User: How can a nanobody grip a surface that mixes aromatic rings and aliphatic side chains with charged groups, which are costly to take out of water? That is the problem at this site on a DsrE family protein.

The target is: MDALLETNPPPHGVMFLIRNEREDALVELLPRARYYIERMQARLPGTHMAVISYGPELVALSHAKRADYPGLQDEAVALAQMDNVDLHLCGAFAADVNLDAGDFPPELDVVPSSTATYQDYEALGYETIVLQPAW

The starting nanobody is: QVQLQESGGGLVQAGGSLRLSCAASGSDSIVFDMGWYRQAPGKLRELVAAIDIFGDTKYADSVKGRFTISRDNAKNTVYLQMNSLKAEDTAVYYCNALGLLRFREYEYWGQGTQVTVSS

Here is the predicted structure of the unmutated complex.
């Protein structure tokens, strides 16, 4: 039995935070986040999972980068379409690099500010998991 | 906690082969990555090879074509097949795993196993 479930009351939700200087970081991090989410939801049915990408790594999900990162955009869309899962991209960061919501798949939620989105989840009592590339 | 137990190290002549094994046991951590690092005296610890739960691999440039990492998920065990060994491969090899426990990612490390390549 997963220790996350048996010794503590379940959280209202879980948010995964991603900000990385490497444009390719999501190649490693989206499969890892999805694996964690699937394992956690098996033990905590109905728990909301949020993934927030708010740094240079989010550029890899743009339409212009689809050929550079084969399958990555499809992985992000599939993750965002899981029950009780949302994937947010920071619109403020995207704007800083001359991208807007139209540059991303419509299934991905480009929020005006990742800070505000993070603060809303924090106020709701979400647990926070920071993801970093291991490689 | 996850405990990592390495085996398979030893003394081998240049051009020879060794196979390292590392078995993971213990807590209910969600283990994603397993792999190998190495450290020679006076040098920084460096990545050798890693493999995730799906079988995707990464290798240091210095070992590509000579070393092969593999994983048996049913046994929670990772292997490193080391062929065409060179003197510069001499180091302590550490098993490593990355996983989630509670709401935090942790890296887990084995105690290390010595590999010595003689000329």
């Amino acid at each position: 039995m997963d220790a996350l479930l048996e010794t503590n009351p379940p959280p209202h939700g879980v948010m995964f935070l991603i900000r990385n200087e490497r444009e390719d970081a999501l190649v490693e991090l989206l499969p890892r986040a999805r694996y964690y989410i699937e394992r956690m939801q098996a033990r905590l049915p109905g728990t909301h999972m949020a993934v927030i990408s708010y740094g240079p790594e989010l550029v890899a999900l743009s339409h212009a980068k689809r050929a550079d990162y084969p399958g990555l955009q499809d992985e992000a869309v599939a993750l965002a379409q899981m029950d009780n899962v949302d994937l947010h991209l920071c619109g403020a960061f995207a704007a800083d690099v001359n991208l807007d919501a139209g540059d991303f798949p419509p299934e991905l939620d480009v929020v005006p500010s990742s800070t505000a989105t993070y603060q809303d989840y924090e106020a709701l009592g979400y647990e926070t998991i920071v993801l970093q590339p291991a490689w | 906690q996850v405990q990592l137990q390495e085996s398979g190290g030893g003394l081998v002549q240049a051009g020879g082969s060794l196979r390292l094994s590392c078995a993971a046991s213990g807590s209910d951590s969600i283990v994603f990555d397993m792999g190998w690092y190495r450290q020679a005296p006076g040098k920084l610890r460096e990545l050798v090879a890693a493999i995730d739960i799906f079988g995707d691999t990464k290798y240091a440039d210095s070992v590509k074509g000579r070393f092969t990492i593999s994983r048996d998920n049913a046994k929670n065990t990772v292997y490193l097949q080391m062929n065409s060994l060179k003197a510069e491969d001499t180091a302590v090899y550490y098993c490593n795993a990355l996983g989630l426990l509670r709401f935090r990612e942790y890296e887990y490390w084995g105690q290390g196993t010595q590999v010595t390549v003689s000329s």

Reply: It has to cover nonpolar surface while leaving charges either paired or solvated. Every structure and binding outcome discussed here comes from a predictive model, not from measurement. Numbering runs sequentially along each chain, without an antibody scheme, and each design is compared with the parent sequence, meaning the best one so far.

User: What does D33→I in CDR1 do?

Reply: It is predicted to stabilize the complex. Binder D33 forms a salt bridge with target R32 and hydrogen-bonds to target W135, but it also sits near the negative charge of target E28. Isoleucine gives up those polar bonds and keeps the packing against W135. Binder F32 also loses target P31, and binder L100 loses target M40. Relief of the repulsion and a nonpolar neighbor for the indole plausibly outweigh these losses. I33 joins the parent sequence.

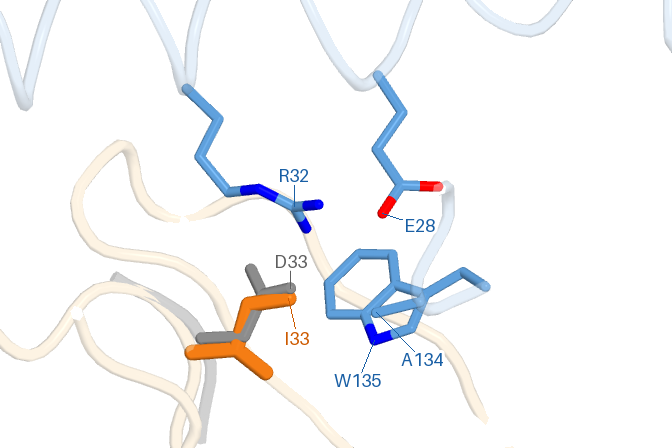
D33→I, with the old side chain in gray, the new one in orange, and target E28, R32 and W135 in blue. The close-ups each come from a single predicted structure, whose polar contacts are dashed; the text goes by what most predictions agree on, which may be fewer bonds.

User: And F32→N, next door?

Reply: This swap is computed to be unfavorable. Binder F32 lies against target R32, Y35 and Y36, while asparagine reaches only the tyrosines. A small amide probably covers this helix face less well than a phenyl ring.

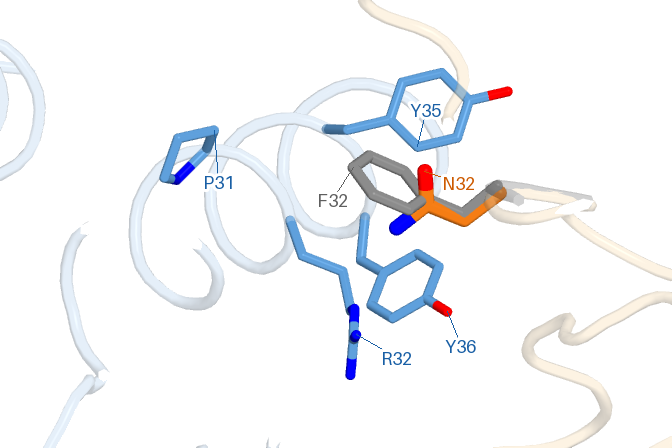
F32→N beside target P31, R32, Y35 and Y36.

User: What about F103→L in CDR3?

Reply: Leucine is predicted to destabilize the complex. Binder F103 spans target P11, V14, M40, E127 and I129, and leucine retains only E127. Binder L100 regains target M40, but binder E105 slips off target L131. The smaller side chain seems unable to fill this largely hydrophobic patch.

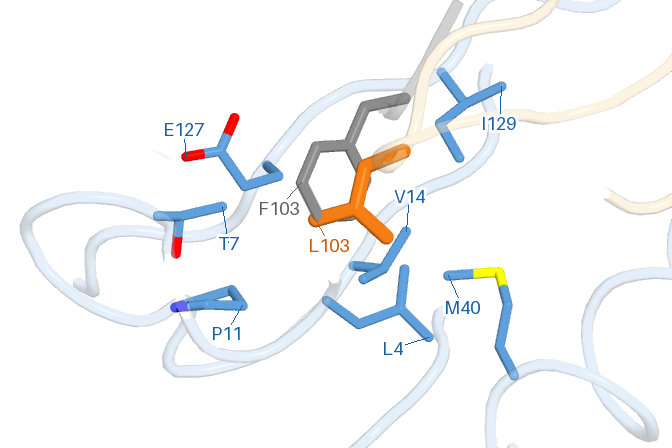
F103→L among target P11, V14, M40, E127 and I129.

User: Suppose I33→G accompanies F103→L.

Reply: The pair is computed to be strongly unfavorable. Glycine only grazes target W135, although binder F32, K58 and L98 make new contacts with that residue. Binder L103 meets target L4, E127 and I129 but misses P11, V14 and M40, and binder E105 again loses target L131. Since F103→L alone costs less, removing the isoleucine side chain likely adds to the damage.

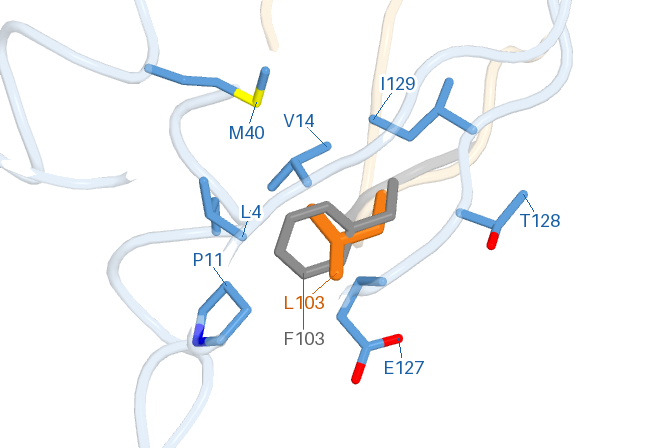
F103→L in the paired design, with target L4, P11, V14, M40, E127 and I129.

User: How does I30→V in CDR1 fare with K58→W in CDR2?

Reply: Together they are predicted to destabilize the complex greatly. In the parent sequence, binder I30 touches target L4, Y35, Y36 and R39, and binder K58 rests against target W135. The new design cannot be placed reliably on the target, so its contacts are unknown, and neither swap can be blamed separately.

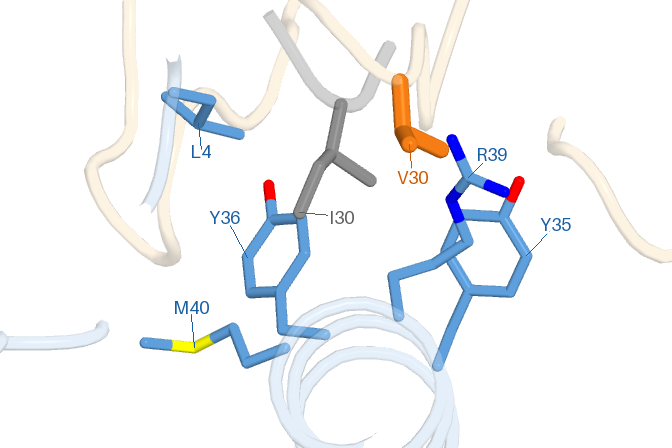
I30→V laid onto the parent's pose, near target L4, Y35, Y36 and R39.

User: What happens with G99→R in CDR3?

Reply: The computed effect is unfavorable. Binder G99 just brushes target Y36, and arginine finds no lasting partner. The contacts do not explain the loss, though a bulky, charged group may suit this part of the loop poorly.

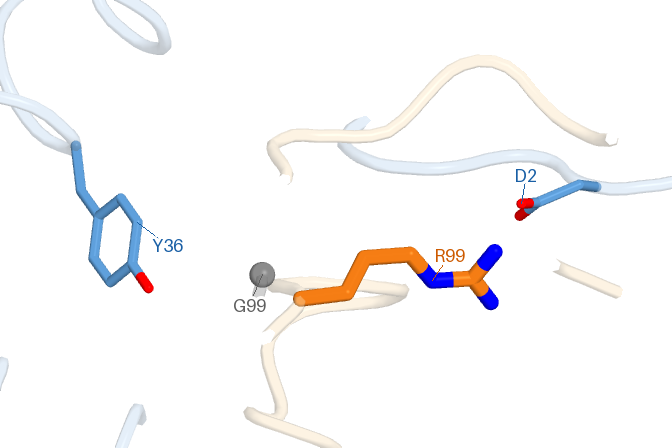
G99→R with target D2 and Y36.

User: And G99→A?

Reply: Alanine is predicted to stabilize the complex. It makes no persistent target contact where glycine skimmed target Y36, so the benefit may be indirect. A methyl group could restrict the backbone without bringing arginine's bulk or charge. A99 is carried forward with I33.

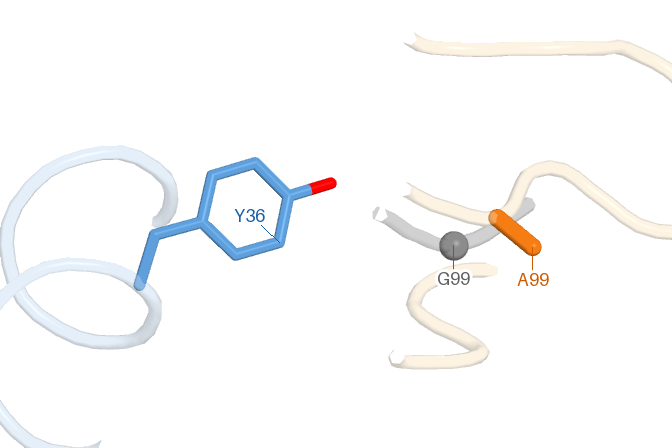
G99→A near target Y36.

User: What comes of S29→A in CDR1 plus I53→P in CDR2?

Reply: This design is computed to be favorable, and both swaps enter the parent sequence. Binder position 29 has no stable target contact before or after, and proline leans on target Y35 as isoleucine did. Proline might stiffen CDR2 in a useful shape, but the contacts offer no explanation and neither swap is isolated.

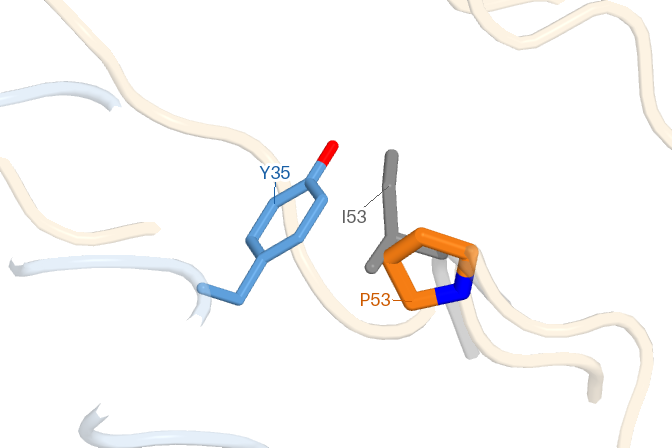
I53→P beside target Y35.

User: From there, what about P53→F with L100→I in CDR3?

Reply: The combination is predicted to destabilize the complex severely. Binder F53 touches target R39 as well as Y35, and I100 keeps leucine's partners, target Y36 and I129. Elsewhere, the backbone of binder V31 gains a hydrogen bond to target Y35, and binder F103 reaches target L44. However, binder F54 loses target Y35 and binder E105 loses target L131. Either swap may be shifting the loops, and new contacts do not guarantee a better fit.

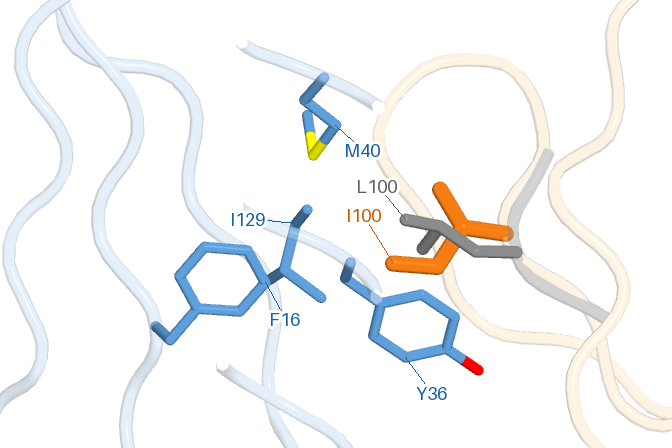
L100→I among target F16, Y36, M40 and I129.

User: Back in CDR1, how does F32→Q do?

Reply: Glutamine is computed to be unfavorable. It touches target R32, Y35 and Y36 just as phenylalanine does, so lost partners cannot be the reason. Taken with the asparagine result, this suggests that the helix prefers a flat, nonpolar ring to an amide of either length.

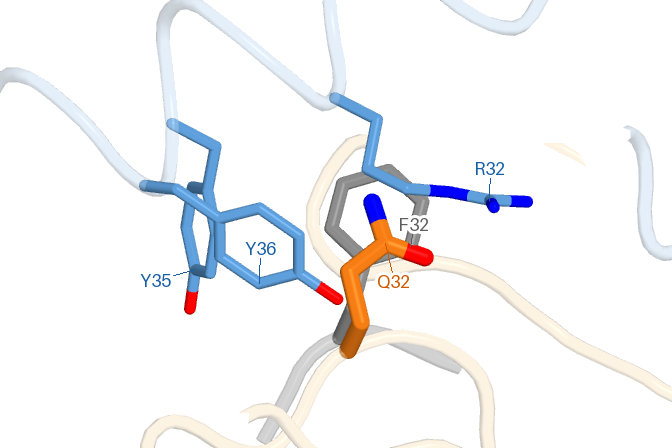
F32→Q against target R32, Y35 and Y36.

User: What does E105→Y in CDR3 do?

Reply: A large destabilization is predicted. Binder E105 makes a salt bridge with target R32, hydrogen-bonds to target Y36, and packs against that ring and target L131. With tyrosine, the nanobody adopts a different pose, and Y105 lies against target L4, E127 and I129. The carboxylate's polar bonds probably help set the orientation.

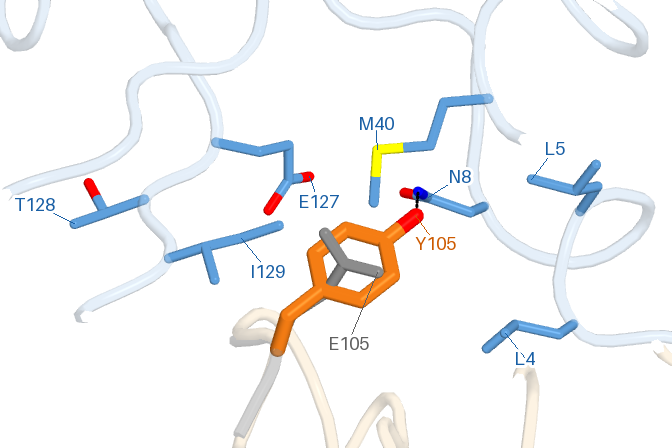
E105→Y with the old binder laid onto the new pose, near target L4, E127 and I129.

User: And F103→Y?

Reply: Predicted stability is essentially unchanged. Tyrosine keeps target V14, M40, E127 and I129, losing P11. Given the leucine result, the aromatic ring appears to be what matters, while the hydroxyl is tolerated. The parent sequence retains F103.

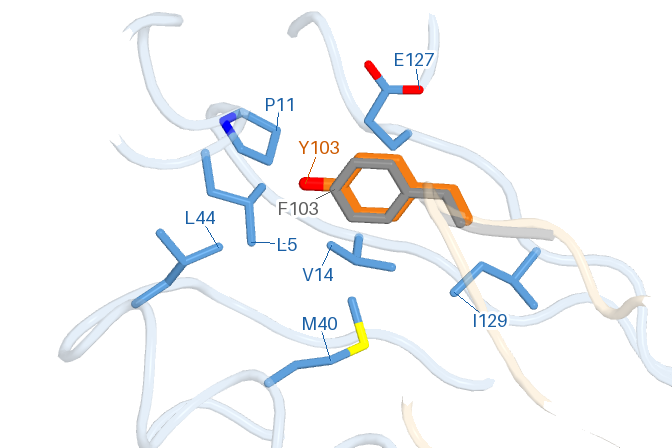
F103→Y among target P11, V14, M40, E127 and I129.

User: What about reversing a CDR3 charge with R102→E?

Reply: That swap is computed to be about neutral. Binder R102 has no consistent target partner, and glutamate picks up a contact with target L4 to no evident benefit. Charge seems to matter little here, and R102 stays.

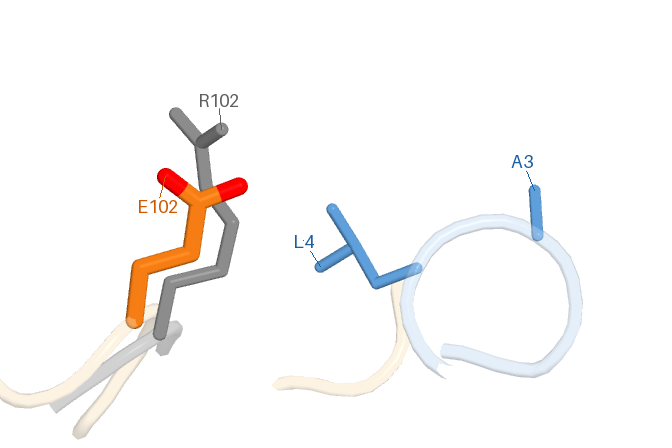
R102→E near target A3 and L4.

User: How does E105→L fare?

Reply: It is computed to be highly unfavorable. Leucine cannot reproduce glutamate's salt bridge to target R32 or its hydrogen bond to target Y36, and no trustworthy binding arrangement emerges. As with tyrosine, the likely lesson is that nonpolar bulk cannot replace those bonds.

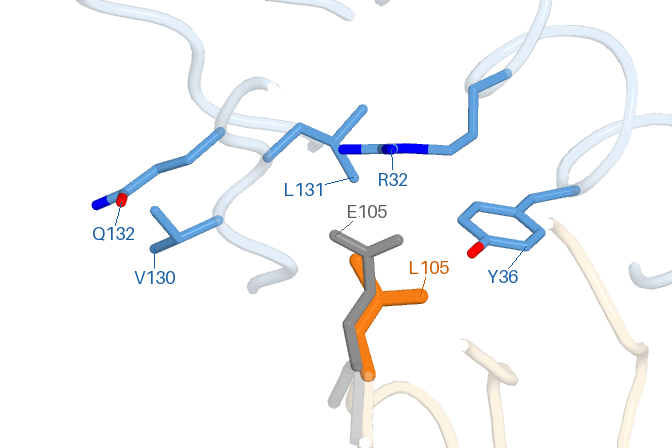
E105→L laid onto the parent's pose, with target R32, Y36 and L131.

User: What does I30→A do in CDR1?

Reply: The swap is predicted to destabilize the complex. Binder I30 covers target Y35, Y36 and R39, whereas alanine reaches only Y36. The backbone of binder V31 gains a hydrogen bond to target Y35 and binder F103 touches target T7, but these apparently do not repay the lost packing.

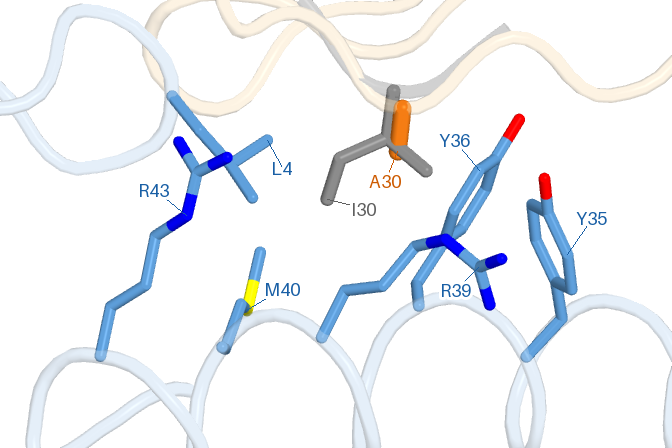
I30→A beside target Y35, Y36 and R39.

User: Which design comes out best overall?

Reply: The one carrying S29→A, D33→I, I53→P and G99→A. Its complex is predicted to be far more stable than the starting one, and its interface is modelled with confidence.

Its sequence is: QVQLQESGGGLVQAGGSLRLSCAASGSDAIVFIMGWYRQAPGKLRELVAAIDPFGDTKYADSVKGRFTISRDNAKNTVYLQMNSLKAEDTAVYYCNALALLRFREYEYWGQGTQVTVSS

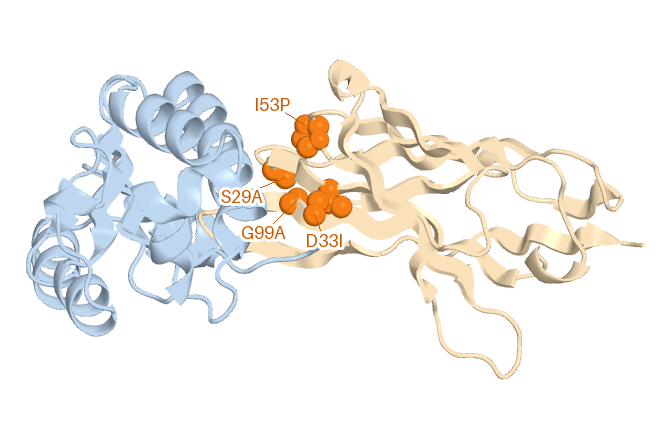
The final complex, with the target in pale blue, the binder in pale orange, and side chains that differ from the start as orange spheres.

User: So what does this target want from a binder?

Reply: The predictions favor broad nonpolar packing around a charged anchor. That anchor is binder E105, paired with target R32 and Y36. Along the same target helix, they favor a large aliphatic side chain at binder position 30 and an aromatic ring at 32. Binder position 103 does best with phenylalanine or tyrosine over target V14, M40 and I129. Beside target W135, isoleucine at binder position 33 is preferred to aspartate, despite the salt bridge it sacrifices.

Within the binder's loops, alanine is favored at 99, and A29 with P53 is favored as a pair, with P53 and F54 resting on target Y35 and L100 bridging target Y36 and I129. The predictions argue against amides at binder position 32, trimming the side chains at 30, 33 or 103, arginine at 99, and especially trading the carboxylate at 105 for a hydrophobic group.